Designing a nanobody against a DUF3227 domain-containing protein

The target was a DUF3227 domain-containing protein from a Candidatus Bathyarchaeota archaeon: MLSENSHFVIEKLREIYESILYSSIGESAGRAVLLLLRRNLKRDPFIVLWEDPIAFHKALEKVLGVGARVLVRLLVNVLTESGLTINSDYFLELINRGAVEEIRSYLMKIADSHGKK

The starting nanobody, numbered sequentially rather than by an antibody scheme, was: QVKLEESGGGSVQTGGSLRLTCAASGRTLENFVMGWFRQAPGKEREFVSGIGVLGAPTGYADSVKGRFTISRDNAKNTVDLQMNSLKPEDTAIYYCAARSVLRRGASPSDFQYWGQGTQVTVSS

Nothing was measured in a lab; every structure and every outcome came from computational prediction.

Trial 1. Asn31Asp, Leu102Val and Arg103Lys together left the nanobody's predicted binding essentially unchanged. In CDR1, Asp31 replaced a hydrogen bond to the target's Arg73 with a salt bridge. In CDR3, Leu102 had rested against the target's Ile16, Ile20 and Val78, which the shorter valine only grazed, while position 103 stayed peripheral. Gains and losses may have cancelled, and the starting design remained the parent sequence.

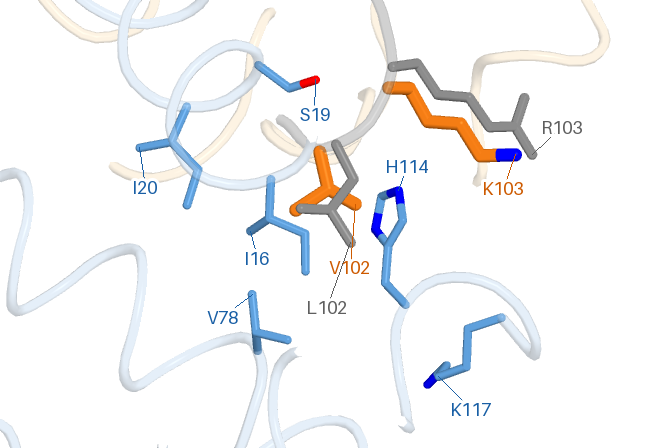
Leu102Val and Arg103Lys, with old side chains in gray, new ones in orange, and target residues including Ile16, Ile20 and Val78 in blue. In every panel, a dashed line is a polar contact in that particular model; the text counts only contacts that most of the models share.

Trial 2. With Asn31Tyr, Gly52Asp and Pro57Leu, predicted affinity was far lower. Asn31 had hydrogen-bonded to the target's Arg73 and Asn77, Gly52 had lain near its Ser23, and Pro57 had leaned on its Ile25 and Gly26. The variant could not be placed reliably, so added bulk and added charge were both possible causes.

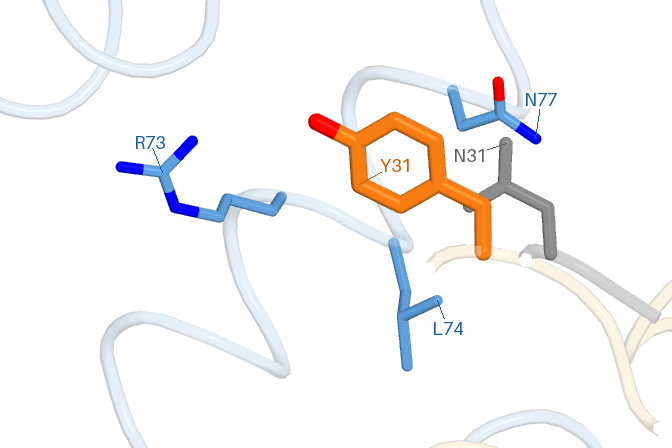
Asn31Tyr beside the target's Arg73, Leu74 and Asn77.

Trial 3. Val33Gln, Leu54Phe and Arg104Met greatly reduced predicted binding. Val33 had touched the target's Ser23 and Leu54 its Val70, while Arg104 had formed a salt bridge to its Glu18 and hydrogen bonds to its Ser19 and Glu15 backbone. Methionine cannot supply those polar interactions, but no trustworthy complex emerged, and any of the substitutions could have contributed.

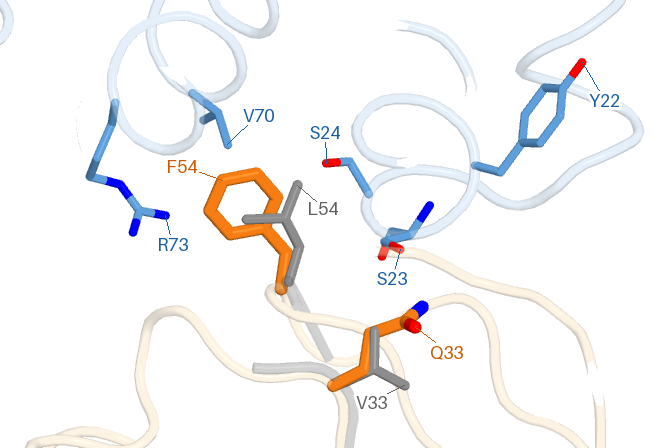
Leu54Phe and Val33Gln, superimposed on the parent's pose, with the target's Ser23, Ser24 and Val70.

Trial 4. Asn31Asp, now alone, lowered predicted affinity. Aspartate again formed a salt bridge with the target's Arg73 and kept the hydrogen bond to its Asn77. However, it no longer packed against that asparagine, and the binder's Val53 lost its packing with the target's Ser23 and Leu74. The charge pair apparently did not repay a looser fit, a cost that the accompanying substitutions in trial 1 may have offset.

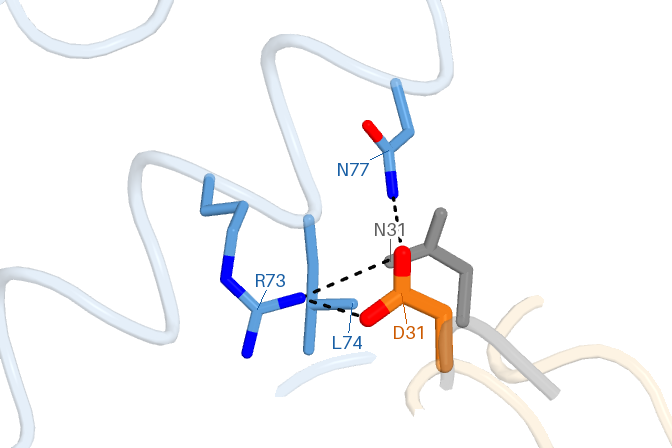
Asn31Asp with the target's Arg73, Leu74 and Asn77.

Trial 5. Gly52Phe, in CDR2, improved predicted binding. Glycine had scarcely reached the target's Ser23, whereas the phenyl ring lay against both that serine and the target's Gly26. Nearby, the binder's Leu54 gained packing and a backbone-to-backbone hydrogen bond with the target's Ser24, and the binder's Glu30 settled against the target's Arg73. Small target residues leave room for a broad ring, which probably filled unused space and helped seat the loop. This variant became the parent sequence.

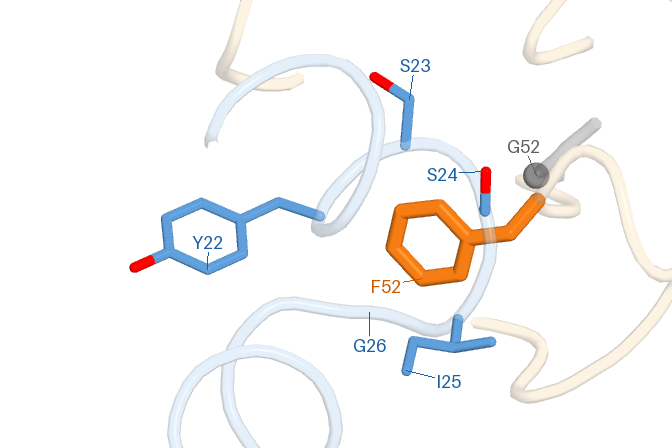
Gly52Phe alongside the target stretch from Tyr22 to Gly26.

Trial 6. With Leu54Met, predicted affinity was higher. Leucine had contacted the target's Ser24, Ile25 and Val70. Methionine preserved all of these, along with the backbone hydrogen bond, and also reached the target's Gly67. Its longer, unbranched and more flexible side chain plausibly followed this largely nonpolar surface more closely. Met54 joined Phe52 in the parent sequence.

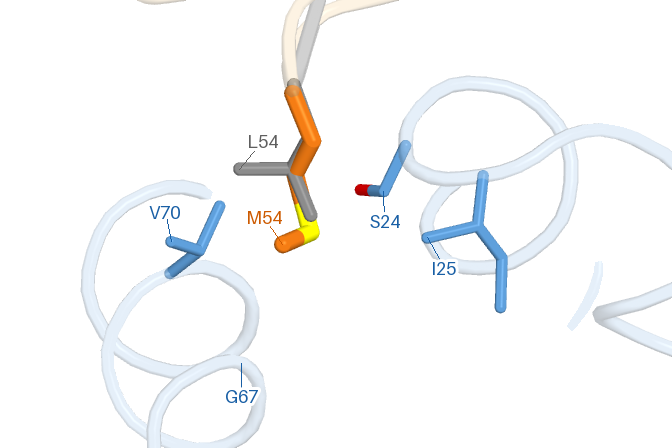
Leu54Met among the target's Ser24, Ile25, Gly67 and Val70.

Trial 7. Combining Arg27Ala, Leu102Asn and Arg104Gln sharply reduced predicted binding. In the parent, Arg27 and Arg104 had formed salt bridges with the target's Glu81 and Glu18, respectively, and Leu102 had nestled against its Ile20, Val78 and His114. No dependable binding arrangement was found for the variant. Removing both charges while making a hydrophobic contact polar may have taken away too much at once.

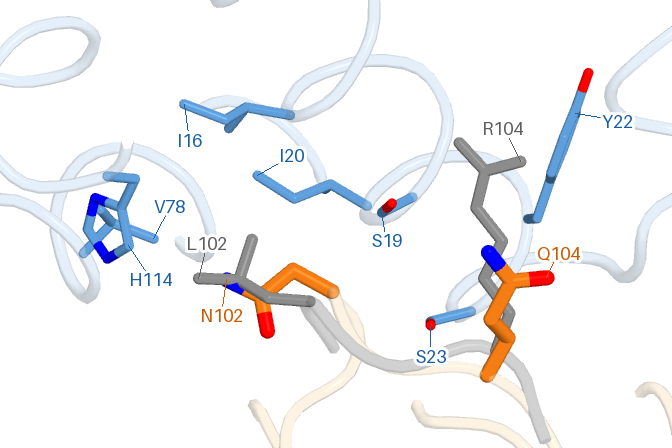
Arg104Gln and Leu102Asn, overlaid on the parent's pose, near the target's Ser19, Ile20, Tyr22 and Val78.

Trial 8. Ala56Val, Arg99Ala and Arg104Lys gave much lower predicted affinity. Position 56 only brushed the target before and after. Ala99 gave up arginine's hydrogen bond to the target's Ser23, and Lys104 held none of the former contacts with its Glu18, Ser19 and Tyr22. Positive charge alone thus did not preserve the contacts at 104, perhaps because lysine lacks arginine's reach and flat hydrogen-bonding group. The costs of the two arginine substitutions could not be separated.

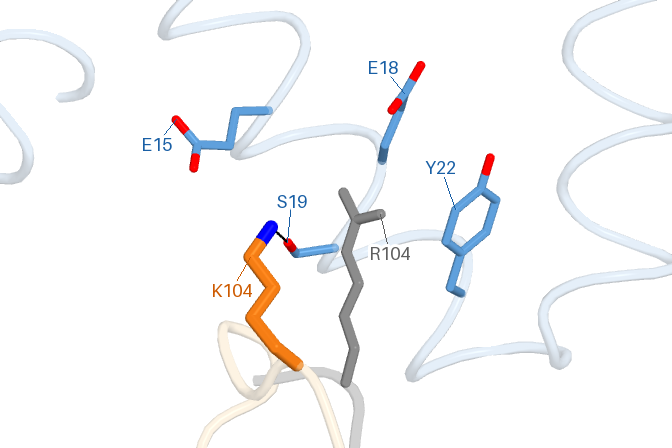
Arg104Lys with the target's Glu15, Glu18, Ser19 and Tyr22.

Trial 9. Ala56Val, Asp110Glu and Gln112Lys improved predicted binding. None of the new residues, in CDR2 or CDR3, made lasting contact with the target. Elsewhere, the binder's Phe52 spread onto the target's Ser24 and Ile25, while the binder's Pro57 lifted away from the target's Ile25 and Gly26. An indirect adjustment of CDR2 was possible, but the contacts did not clearly explain the gain or single out a substitution. All three entered the parent sequence.

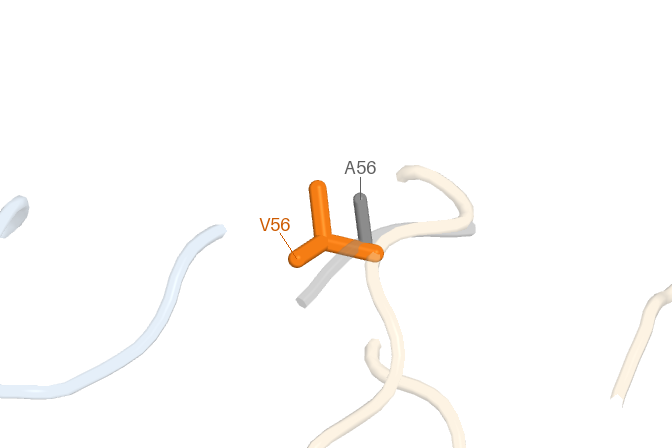
Ala56Val, with no target residue near enough to be drawn.

Trial 10. Val101His, in CDR3, made predicted affinity far lower. Valine had fitted among the target's Ile20, Ser23 and Leu74, with its backbone hydrogen-bonded to that serine. The histidine variant had no convincing placement on the target. A larger, more polar ring probably did not suit this compact, mostly hydrophobic site.

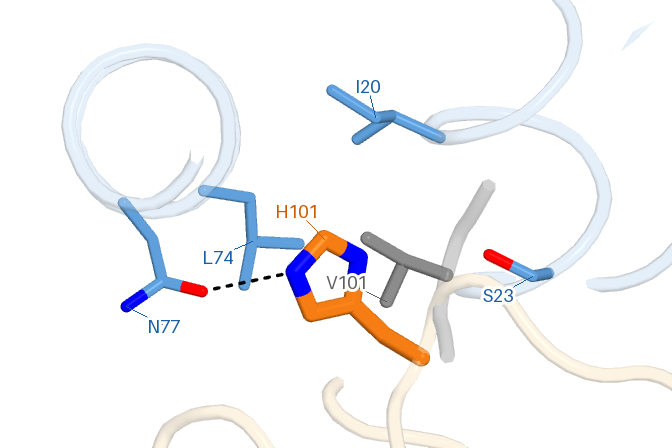
Val101His near the target's Ile20, Ser23, Leu74 and Asn77.

Trial 11. Val101Asp, at the same position, greatly reduced predicted binding. The modelled complex was again too uncertain for its contacts to be read. Aspartate is close to valine in size, so bulk alone could hardly explain both results. More likely, the target's Ile20 and Leu74 favored a nonpolar partner and offered nothing to compensate for stripping water from a charge.

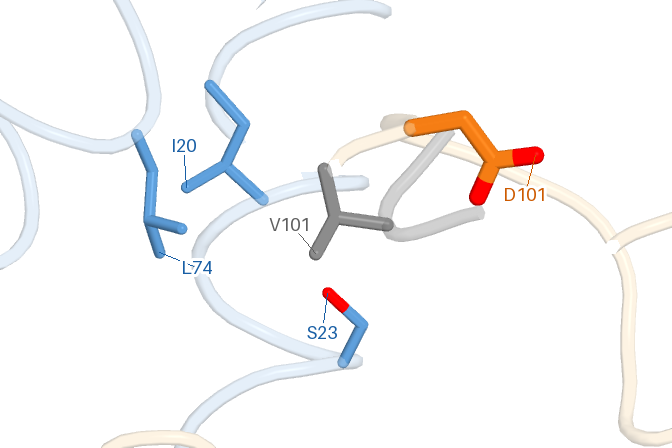
Val101Asp with the target's Ile20, Ser23 and Leu74.

Trial 12. With Asn31Pro, predicted affinity was lower. Asparagine's hydrogen bonds to the target's Arg73 and Asn77 disappeared, and proline only skimmed the target's Leu74 and Asn77. The binder's Glu30 traded its packing and backbone hydrogen bond with that arginine for a salt bridge. In CDR2, Pro57 regained its earlier contacts, while Phe52 came away from the target's Ser24. As in trial 4, a new salt bridge did not seem to replace the fit of the neutral amide.

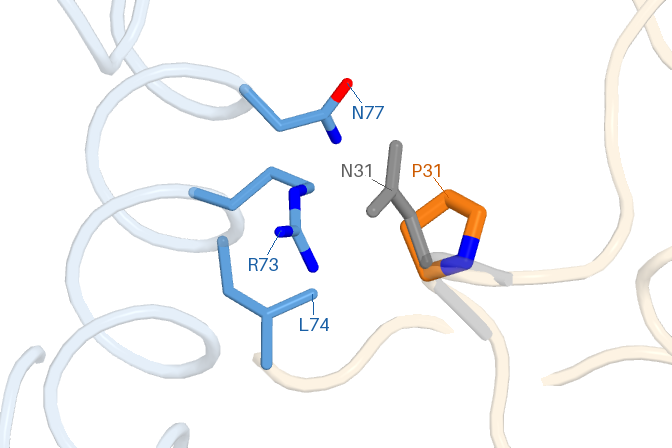
Asn31Pro beside the target's Arg73, Leu74 and Asn77.

Trial 13. Phe52Leu, Arg99Leu and Leu102Ala left predicted binding much reduced. Phe52 had covered the target from Ser23 to Gly26, Arg99 had hydrogen-bonded to its Ser23, and Leu102 had met its Ile20, Val78 and His114. The variant yielded no reliable complex. Shrinking two packing side chains while removing a hydrogen-bond donor probably eroded the interface, though each one's share remained unknown.

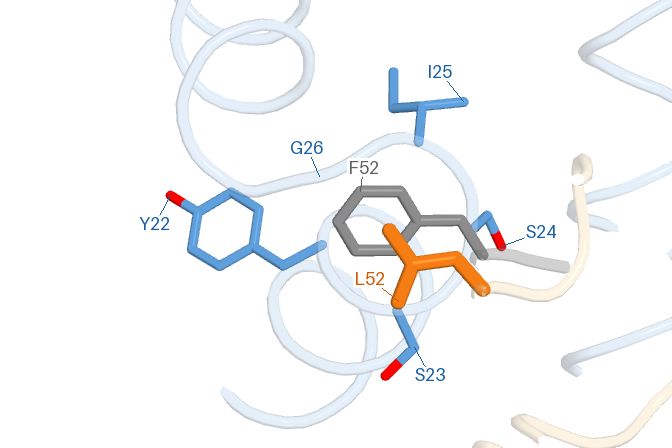
Phe52Leu next to target residues Tyr22 through Gly26.

Trial 14. Phe52Asn by itself gave far lower predicted affinity. Asparagine touched the target's Ser24 and hydrogen-bonded to its backbone, but lost the ring's packing with the target's Ser23, Ile25 and Gly26. The binder's Met54 also slipped off the target's Ile25 and Gly67. Together with trial 5, this suggested that broad coverage at 52, and its support for position 54, mattered more than an added hydrogen bond.

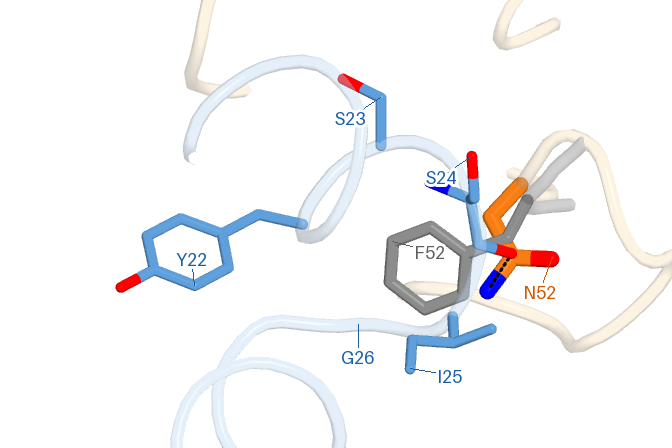
Phe52Asn with the target's Ser24 and its neighbors from Tyr22 to Gly26.

Trial 15. Val53Gln, in CDR2, reduced predicted binding sharply. Glutamine retained both the main-chain hydrogen bond with the target's Ser23 and the contact with its Leu74, so the local contacts did not explain the drop. Farther away, the binder's Glu30 and Asn31 lost hydrogen bonds to the target's Arg73, and its Met54 left the target's Gly67. The longer, polar side chain may have nudged both loops out of position.

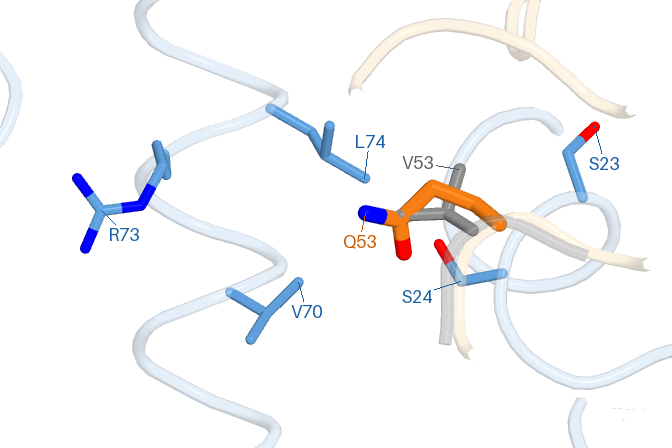
Val53Gln among the target's Ser23, Val70, Arg73 and Leu74.

Trial 16. After Arg27Gly, Val53Lys and Leu102Phe, predicted affinity was much lower. Gly27 lost the salt bridge to the target's Glu81. Lys53 kept valine's contacts and added packing with the target's Ser23 and Ser24, while Phe102 met the target's Ser19 in place of Ile20. The binder's Glu30 shifted toward the target's Leu74 and Asn77, and its Val101 reached the target's Val78, but the CDR1 hydrogen bonds to the target's Arg73 vanished again. That echo of trial 15 hinted that long side chains at 53 were disruptive, although the other substitutions could also have been responsible.

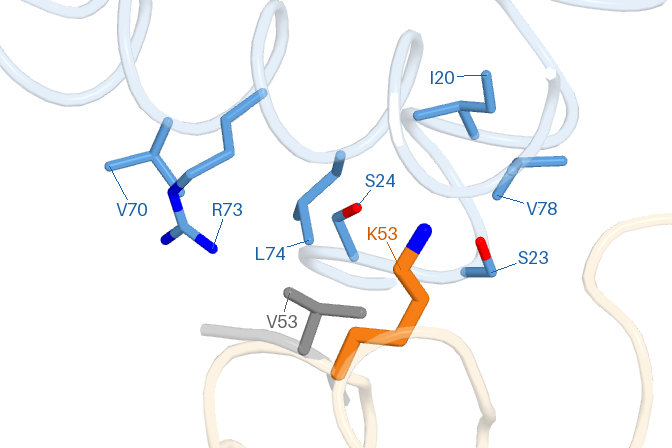
Val53Lys with target residues including Ser23, Ser24, Arg73 and Leu74.

Trial 17. Phe52His, Met54Leu and Val101Gly together greatly reduced predicted binding. No credible bound structure was obtained. Histidine put a more polar ring where phenylalanine had covered the target's Ser23 to Gly26, leucine reversed the substitution that had reached its Gly67, and glycine removed the side chain that had met its Ile20 and Leu74. Earlier trials made each a plausible cost, but none was isolated here.

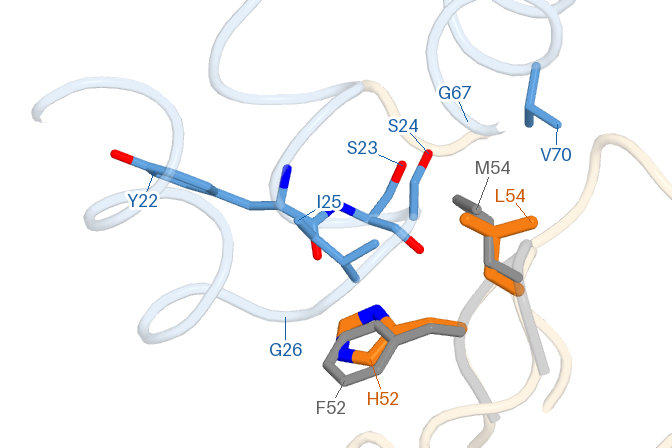
Phe52His and Met54Leu near the target's Tyr22 to Gly26, Gly67 and Val70.

The best design was the parent sequence established in trial 9, carrying Gly52Phe, Leu54Met, Ala56Val, Asp110Glu and Gln112Lys. Its modelled interface was confident, and its predicted binding was greatly improved over the start.

Its sequence was: QVKLEESGGGSVQTGGSLRLTCAASGRTLENFVMGWFRQAPGKEREFVSGIFVMGVPTGYADSVKGRFTISRDNAKNTVDLQMNSLKPEDTAIYYCAARSVLRRGASPSEFKYWGQGTQVTVSS

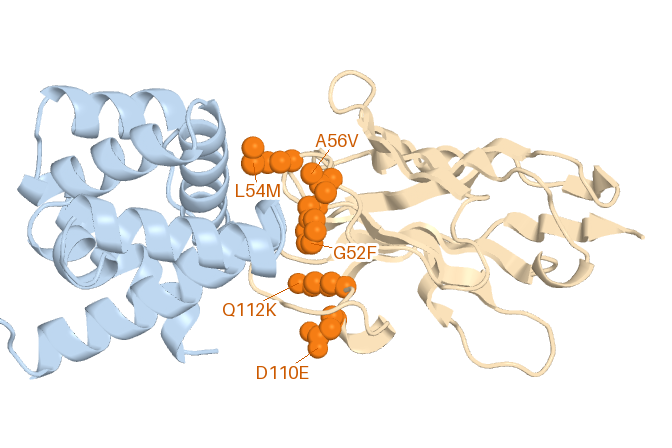
The whole final complex, with the target in pale blue, the binder in pale orange, and side chains that differ from the start as orange spheres.

What, then, did this target want from a binder? The predictions favored nonpolar coverage of its Ser23 to Gly26 stretch and the neighboring helical surface. On the binder, that meant an aromatic phenylalanine at 52, a flexible methionine at 54, and compact valines at 53 and 101, with backbone hydrogen bonds to the target's Ser23 and Ser24. At binder position 31, they preferred a neutral asparagine hydrogen-bonding to the target's Arg73 and Asn77.

Around this core, the favored design kept Leu102 against the target's Ile20 and Val78, and arginines at 27, 99 and 104 facing the target's Glu81, Ser23 and Glu18, respectively. These positions were changed only in combinations, so their individual importance was less certain, and one combination tolerated valine at 102.

The predictions argued against polar or charged residues at 101, long polar side chains at 53, a small polar replacement for the ring at 52, and aspartate or proline at 31. A new salt bridge or hydrogen bond did not raise predicted affinity when the surrounding fit loosened.